# A nanobody against Hexamita inflata phosphopantetheine adenylyltransferase

The target is phosphopantetheine adenylyltransferase, an enzyme of coenzyme A biosynthesis, from Hexamita inflata.

Target sequence: MSFQTVIFGGTFDRIHDGHRLMFQKAVDLVQNNGTIIIGLTGQALLENKAHKDKILSYEQRLLNVTNELRQLTNKQFELTFDEINTKDGSATINEYENGALIVSEETLKGGEHINEVRTQKGLKTLFLAVVGLVKSPNGDKLSSTQIREKE

Starting nanobody: EVQLVESGGGLVQPGGSLRLSCAASGFTRRLLFAAWFRQAPGKEREGVSGIIPLNGFAYYADSVKGRFTISSDNAKNTVYLQMNSLRPEDTAVYYCARKNTVSFRIFSASKYEYWGKGTLVTVSS

Predicted complex (target, then binder):
């Protein structure tokens, strides 16, 4: 199963194994010559956070994610960053003919909400790819390879 | 508006060297990726090399690997292509291109937003 466009987001200030599961899922799902879109939190949304002086710059976070993705695959793809400076994400705006949105079990409901908004706007829904435990379309548990990559 | 100005082309003998420069100005958005393309008479434009200027990570077409080196000087907003061991087959107009996305192992000209006018390199005995 592969997609022309694979989308996920985050701050990625401190990359850990949970993030790396997300990155691996993204490179596994993206078609050769496809696009990965990362909604990367901009410094404006982080400016008033506690410990803001410990948060890596947008450019450092961008470079770190780029390096992680580069090392995971030999696929050819484009990497696009959407800088998120408001609370409105871009995942509810653009049309994607064959798109996937990567979520965790904790953010799955956020992904479902995105698809509700997309439907209200007349956009195609995104395939929700959940890192962690994922059930097959017929309700059976997926193979241990896909759902047992615990940190 | 973004302007890209190439320089450093010219006539050189086989085995010689040239250094191309591409100065960028007028950008209002971050330019995350730079590449050199070339086009020989009667041929399609092809990718030569690309770089992420922020960290210097570089990619090369197989035909130039080991002979060409791409680099950047971020203080001058300039990208360079050092071309060594030049061959007659390297004769082409060389174009600088920039975009705000990163390409992994893709040299597709259609992905680039901004282009220079090109600089001619002639390798002839």
């Amino acid at each position: 199963m592969s997609f022309q466009t694979v989308i996920f987001g985050g701050t990625f200030d401190r990359i850990h194994d949970g993030h790396r599961l997300m990155f691996q899922k993204a490179v596994d799902l993206v078609q050769n010559n496809g696009t990965i879109i990362i909604g990367l939190t901009g410094q404006a949304l982080l400016e008033n956070k506690a410990h803001k002086d410990k948060i890596l710059s947008y450019e450092q976070r961008l470079l770190n994610v780029t390096n992680e993705l580069r090392q995971l695959t030999n696929k050819q793809f484009e990497l696009t960053f959407d800088e998120i400076n408001t609370k409105d994400g871009s995942a509810t705006i653009n049309e994607y003919e064959n798109g996937a949105l990567i979520v965790s079990e904790e953010t799955l409901k956020g992904g479902e909400h995105i698809n509700e908004v997309r439907t209200q706007k007349g956009l195609k829904t995104l395939f929700l790819a959940v890192v962690g435990l994922v059930k097959s379309p017929n309700g059976d548990k997926l193979s241990s390879t896909q759902i047992r990559e615990k940190e | 508006e973004v302007q890209l100005v190439e320089s450093g082309g010219g006539l050189v003998q086989p085995g010689g060297s040239l250094r191309l420069s591409c100065a960028a100005s007028g950008f209002t958005r971050r330019l995350l990726f730079a590449a050199w393309f070339r086009q020989a008479p009667g041929k399609e434009r092809e990718g030569v090399s690309g770089i992420i200027p922020l960290n210097g990570f570089a990619y090369y077409a197989d035909s130039v690997k080991g002979r060409f080196t791409i680099s950047s000087d971020n203080a001058k907003n300039t990208v360079y292509l050092q071309m060594n061991s030049l061959r007659p087959e390297d004769t082409a107009v060389y174009y600088c291109a920039r975009k705000n996305t990163v390409s992994f192992r893709i040299f597709s000209a259609s992905k680039y937003e901004y282009w220079g006018k090109g600089t001619l390199v002639t390798v002839s005995s």

The site comprises a target helix running through Tyr58 to Arg70, a short loop, and a strand from Phe77 to Glu83. Numbering is sequential along each chain, without antibody conventions. All structures and effects on binding described here come from calculation, not experiment. Each mutant is built on and compared with the reference, the best design so far, initially the starting nanobody.

## CDR2 and the helix

Asn55Asp is predicted to be neutral. Binder residue 55 rests against target Leu63 either way, and the carboxylate adds a salt bridge to target Arg70. The cost of desolvating the charges may cancel the gain. The reference keeps Asn55.

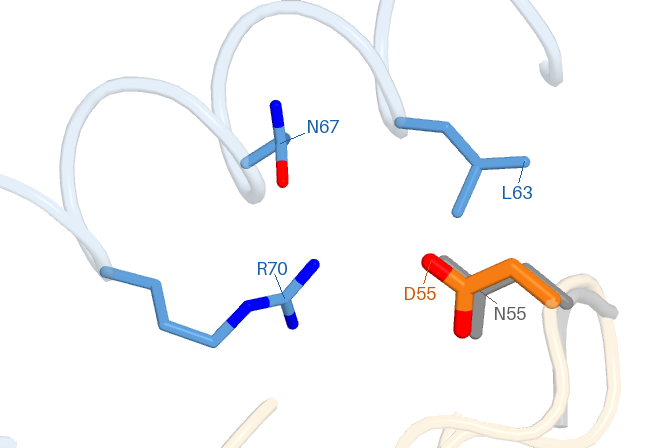
Asn55Asp near target Leu63, Asn67 and Arg70, with the old side chain gray, the new one orange and target residues blue. Each close-up shows one of several predicted models, with close polar atoms joined by dashes; a bond that most other predictions lack is treated as absent in the text.

Leu54Val is predicted to weaken binding and is dropped. The binder's leucine spans target Glu59 and Leu63, whereas valine reaches only Leu63, so the shorter side chain probably covers too little of the helix.

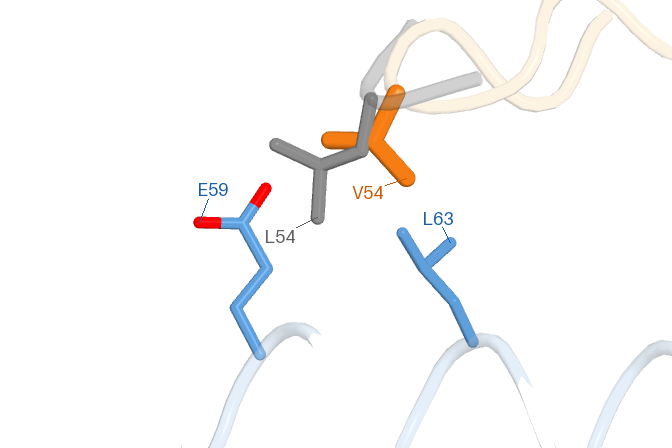
Leu54Val with target Glu59 and Leu63.

## CDR3 along the strand

Ser103Arg with Ile106Ser is strongly disfavored by the calculation. In the reference, binder Ser103 hydrogen-bonds to target Glu78, and binder Ile106 lies across target Gln76, Phe77 and Glu78. The mutant cannot be placed reliably on the target, so crowding by arginine and loss of nonpolar cover remain guesses. Neither replacement is kept.

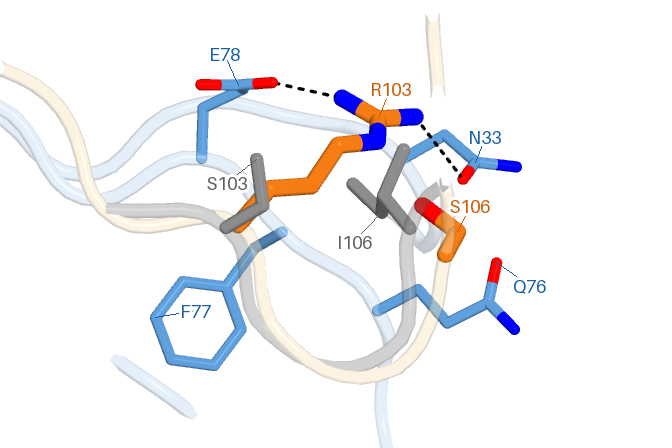
Ser103Arg and Ile106Ser with target Asn33, Gln76, Phe77 and Glu78.

Phe104His with Arg105Ser is predicted to diminish binding. Binder Phe104 nestles between helix and strand, against target Thr66, Leu69, Arg70, Phe77 and Leu79. Histidine keeps the main-chain bond to Phe77 and adds one to the target's Thr73 backbone, but loses Thr66, Leu69 and Leu79. Serine keeps the backbone bond to target Gln76 while giving up arginine's other loop contacts. Poorer nonpolar burial is a plausible cause, though either replacement could contribute, and both are discarded.

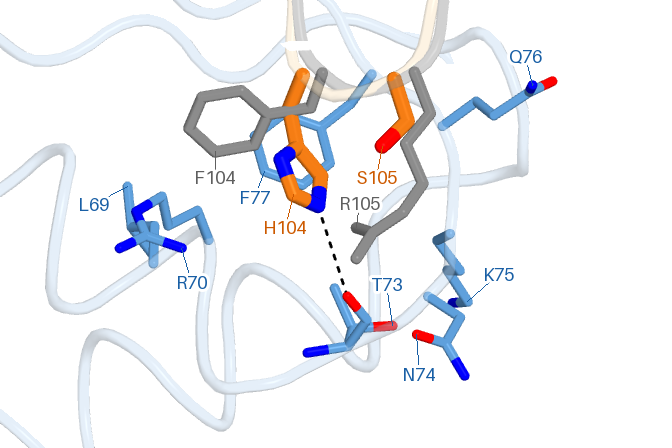
Phe104His and Arg105Ser with target Leu69, Arg70 and Thr73 through Phe77.

Val102Leu is predicted to bind worse, so valine stays. Both residues pair with target Leu79 through the main chain, and leucine even adds contact with target Thr66 and Leu79. The contacts do not explain the loss, but leucine lacks the beta branch that suits an extended backbone.

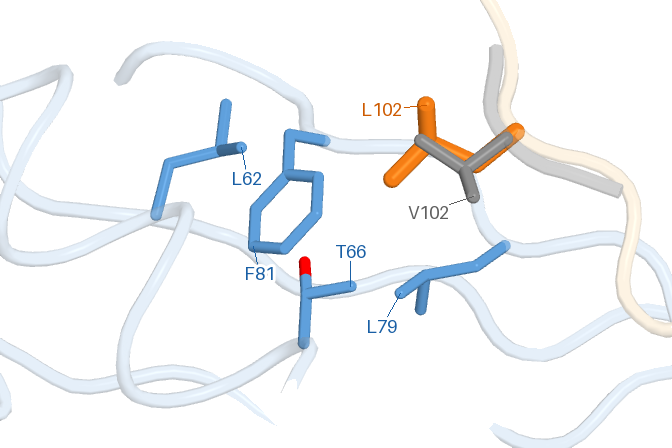
Val102Leu with target Leu62, Thr66, Leu79 and Phe81.

## CDR1 and CDR3 beside the helix

Leu32Trp is predicted to be deleterious and is set aside. Tryptophan retains leucine's contact with target Leu62 and extends to target Glu59, but binder Arg105 loses its contact with target Asn74 and its backbone bond to Gln76. The bulky ring may shift how the nanobody sits.

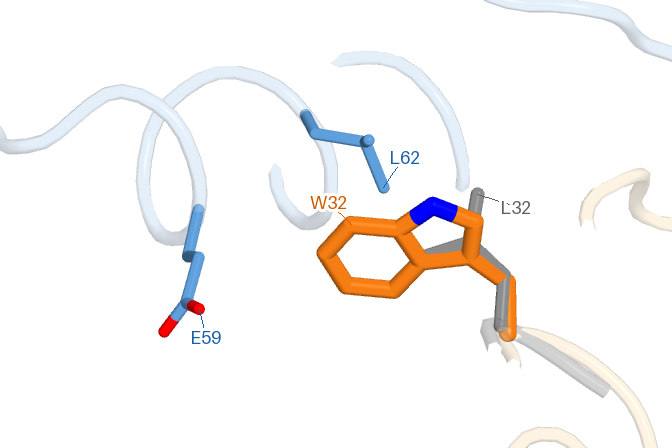
Leu32Trp with target Glu59 and Leu62.

Val102Ile is predicted to boost binding, and this mutant becomes the reference. The main-chain pairing with target Leu79 persists and the residue gains no new partner, so the reason is not evident from its contacts. Unlike leucine, isoleucine adds nonpolar volume while keeping valine's beta branch, which may suit strand pairing.

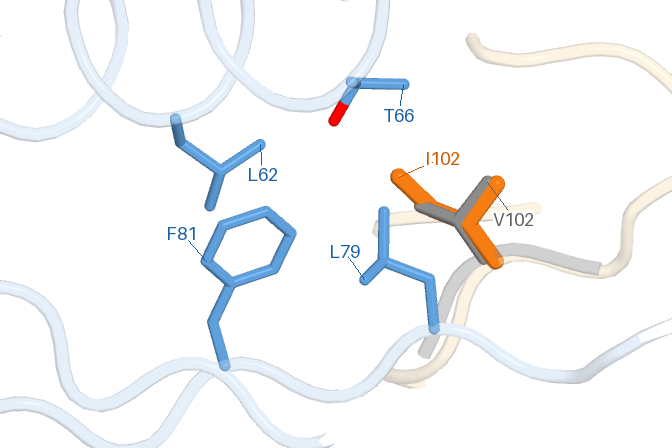
Val102Ile with target Leu62, Thr66, Leu79 and Phe81.

Arg29His with Ile102Ser is predicted to bind far worse. Binder residue 29 has no persistent target contact in either form. The nanobody docks differently, with Ser102 abandoning the Leu79 pairing to hydrogen-bond with target Tyr58 and Glu83. A small polar residue may hold CDR3 in register poorly, although this pair does not isolate it. The reference stands.

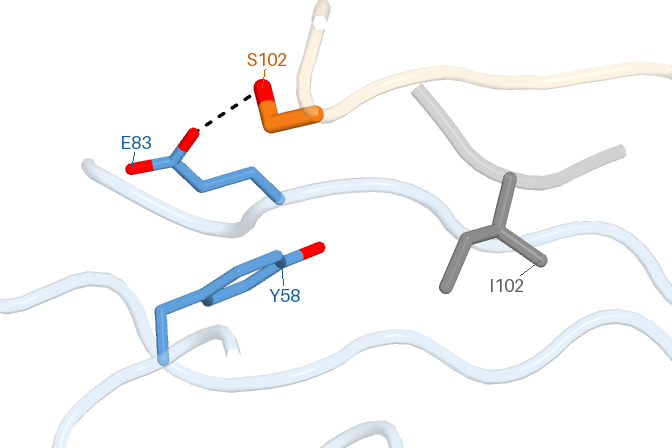
Ile102Ser near target Tyr58 and Glu83, with the old binder superimposed on the new pose.

Leu32Tyr with Lys99Arg is predicted to be strongly deleterious, and neither is retained. Locally little changes: tyrosine still meets target Leu62, and arginine preserves the salt bridge to target Glu78. CDR2 gains contacts with target Asn67 and Arg70, while binder Arg105 and Ile106 lose some of their hold on the loop and strand. This echoes Leu32Trp and suggests that a ring at position 32 tilts the nanobody, though Arg99 may share responsibility.

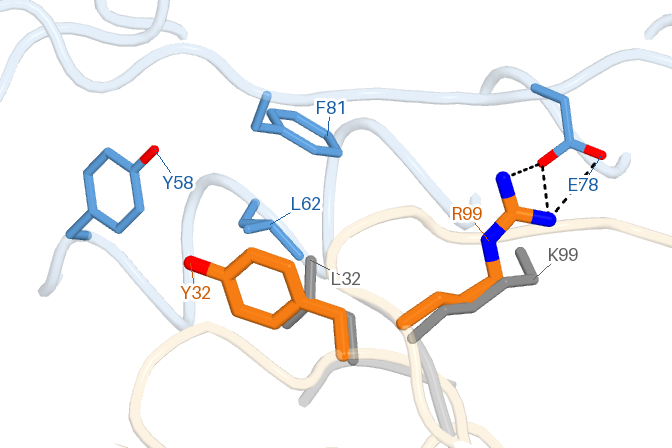
Leu32Tyr and Lys99Arg with target Tyr58, Leu62, Glu78 and Phe81.

## Around Arg70 and the loop

Arg29Asn with Phe104Leu is disfavored by the calculation and goes no further. Binder residue 29 again makes no lasting contact. Like histidine, leucine at 104 keeps target Arg70 and Phe77 but loses Thr66, Leu69 and Leu79, and neighboring Arg105 trades its backbone bond with target Gln76 for a bond to the Arg70 backbone. Hydrophobicity alone seems insufficient here without the phenyl ring's size and shape.

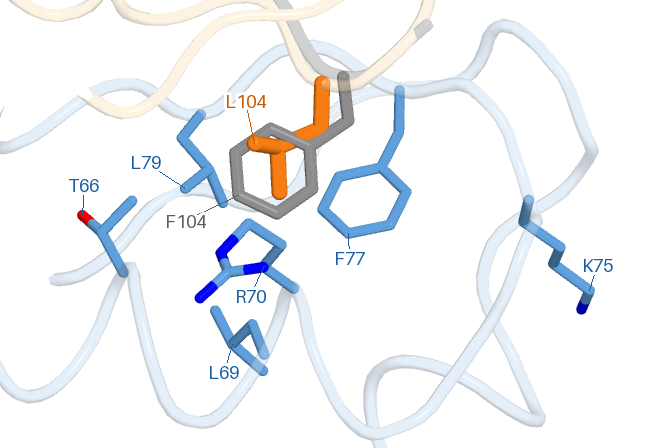
Phe104Leu with target Thr66, Leu69, Arg70, Lys75, Phe77 and Leu79.

Arg29Lys with Arg105Asn is predicted to leave binding about the same, so the reference is unchanged. Binder residue 29 stays uninvolved. Asparagine preserves arginine's backbone bond and contact with target Gln76, and hydrogen-bonds to the main chain of target Asn74 and Lys75. A shorter polar residue can apparently serve this loop.

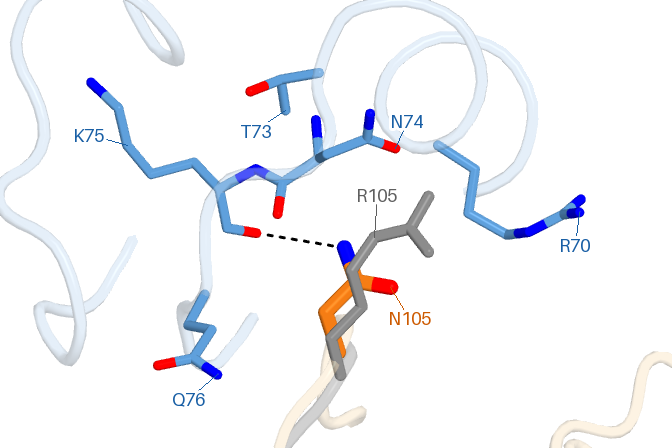
Arg105Asn with target Arg70 and Thr73 through Gln76.

Leu32Val with Phe57Asp is predicted to weaken binding sharply and is discarded. Valine loses leucine's contact with target Leu62. Aspartate forms a salt bridge with target Arg70, where phenylalanine lay against the side chain, and binder Tyr59 also comes to touch Arg70. The ion pair seems a poor exchange for nonpolar and aromatic contact, but the two losses cannot be separated.

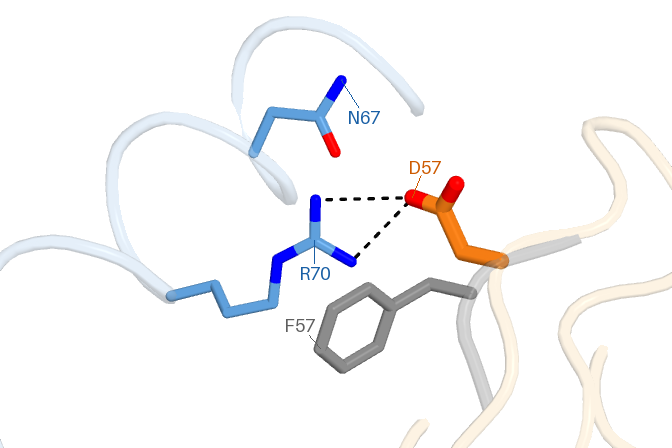
Phe57Asp with target Asn67 and Arg70.

## Glu78 and the helix face

Lys111Arg is predicted to be neutral and is not adopted on its own. The binder's lysine merely touches target Glu78, whereas arginine adds a salt bridge to it and a hydrogen bond to the target's Asn33 backbone. These polar bonds may only just repay the water they displace.

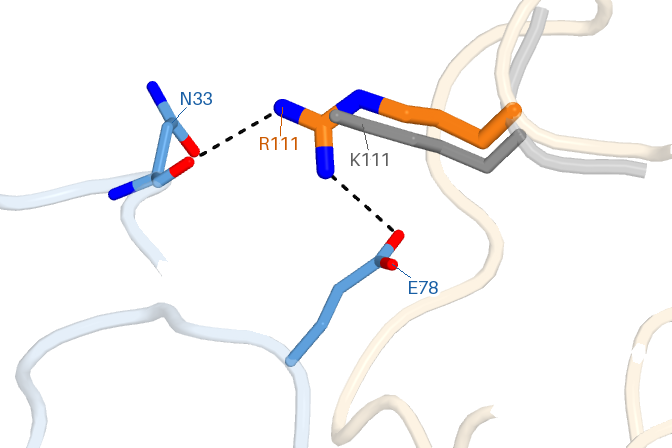
Lys111Arg with target Asn33 and Glu78.

Asn55Asp with Lys111Arg is predicted to be beneficial, and both enter the reference. Binder Arg111 again engages target Glu78 and Asn33. Asp55 stays against target Leu63, loses the hydrogen bond that asparagine made to target Asn67 in the preceding reference, and shows no salt bridge to Arg70 this time. Each replacement was neutral alone, Asn55Asp in the Val102 background. Small effects may be adding up, but the contacts do not settle why.

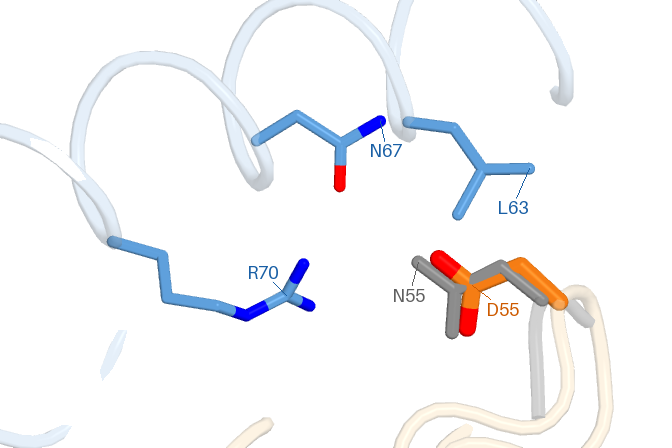
Asn55Asp with target Leu63, Asn67 and Arg70.

Leu54Val, now on this reference, is again predicted to diminish binding. Valine keeps target Leu63 and loses Glu59 as before, while binder Ile102 gains target Thr66 and binder Arg105 loses target Asn74. The repeat supports a need for leucine's reach, and Leu54 stays.

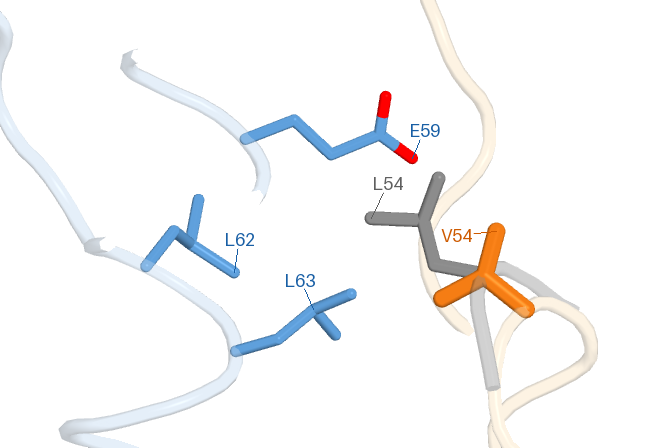
Leu54Val with target Glu59, Leu62 and Leu63.

Thr101Ser makes no clear difference to predicted binding and is not kept. Serine preserves threonine's hydrogen bond to target Glu78 and its contact with Thr80. It also leans on Glu78, while binder Ile106 loses that contact and binder Arg105 loses target Asn74. The methyl group appears dispensable.

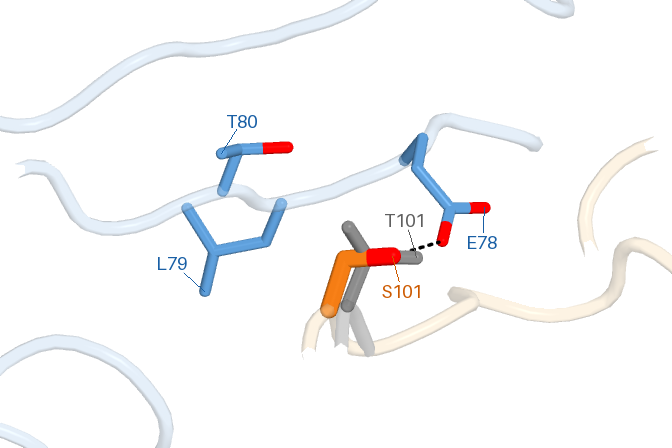
Thr101Ser with target Glu78, Leu79 and Thr80.

Phe57Tyr with Thr101Ser is predicted to be neutral, leaving the reference in place. Tyrosine lies against target Arg70 as phenylalanine does, its hydroxyl finding no target partner. Serine keeps the bond to target Glu78, though here it loses Thr80. Retaining the ring and the hydroxyl, respectively, seems enough.

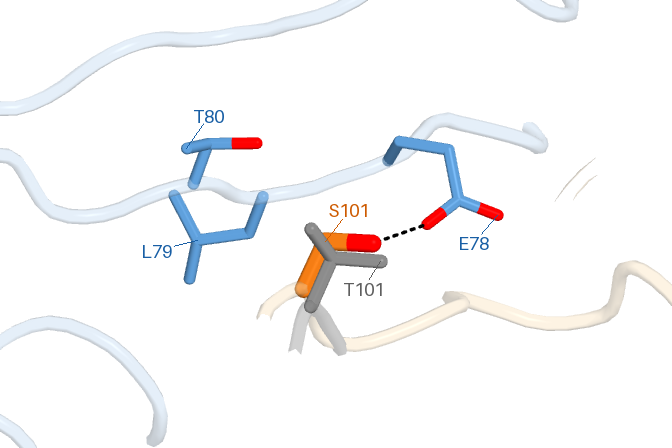
Thr101Ser with target Glu78, Leu79 and Thr80.

## The whole interface

The best design carries Asn55Asp, Val102Ile and Lys111Arg. It is predicted to bind far better than the starting nanobody, with a confidently modelled interface.

Final nanobody: EVQLVESGGGLVQPGGSLRLSCAASGFTRRLLFAAWFRQAPGKEREGVSGIIPLDGFAYYADSVKGRFTISSDNAKNTVYLQMNSLRPEDTAVYYCARKNTISFRIFSASRYEYWGKGTLVTVSS

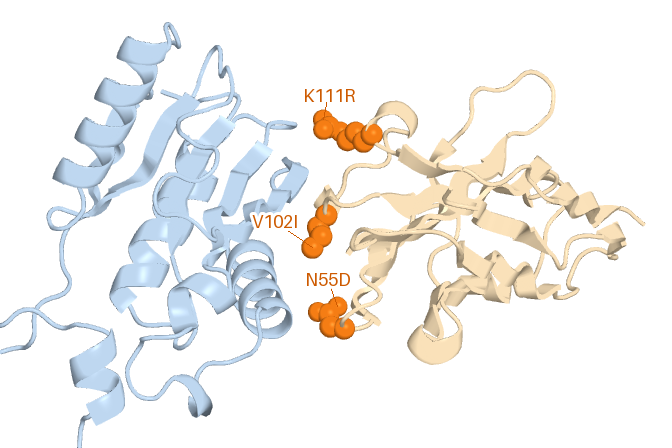
The final complex, with the target pale blue, the binder pale orange and side chains that differ from the start as orange spheres.

The predictions favor a CDR3 that pairs its backbone with target Phe77 and Leu79. It does best with a beta-branched hydrophobic residue at binder position 102, preferably isoleucine, and phenylalanine at 104 filling the space between helix and strand. Target Glu78 is met by hydroxyls at binder 101 and 103, positive charges at 99 and 111, and nonpolar cover from Ile106. Position 105 appears to tolerate a shorter polar residue that keeps the bond to target Gln76.

On the helix, the calculation prefers binder leucines at 32 and 54, against target Leu62 and Leu63, and an aromatic ring at 57 against target Arg70. Binder Asp55 is favored in company with Arg111. Binder Arg30, never varied, forms salt bridges with target Glu59 and Glu83.

The predictions argue against tryptophan at binder 32, valine at 54 and leucine at 102. On the evidence of paired replacements only, they also discourage tyrosine or valine at 32, aspartate at 57, serine at 102, smaller residues at 104, and Arg103 with Ser106. Here an added salt bridge or contact does not by itself imply better predicted binding, and preserving the nonpolar fit and strand pairing appears to matter more.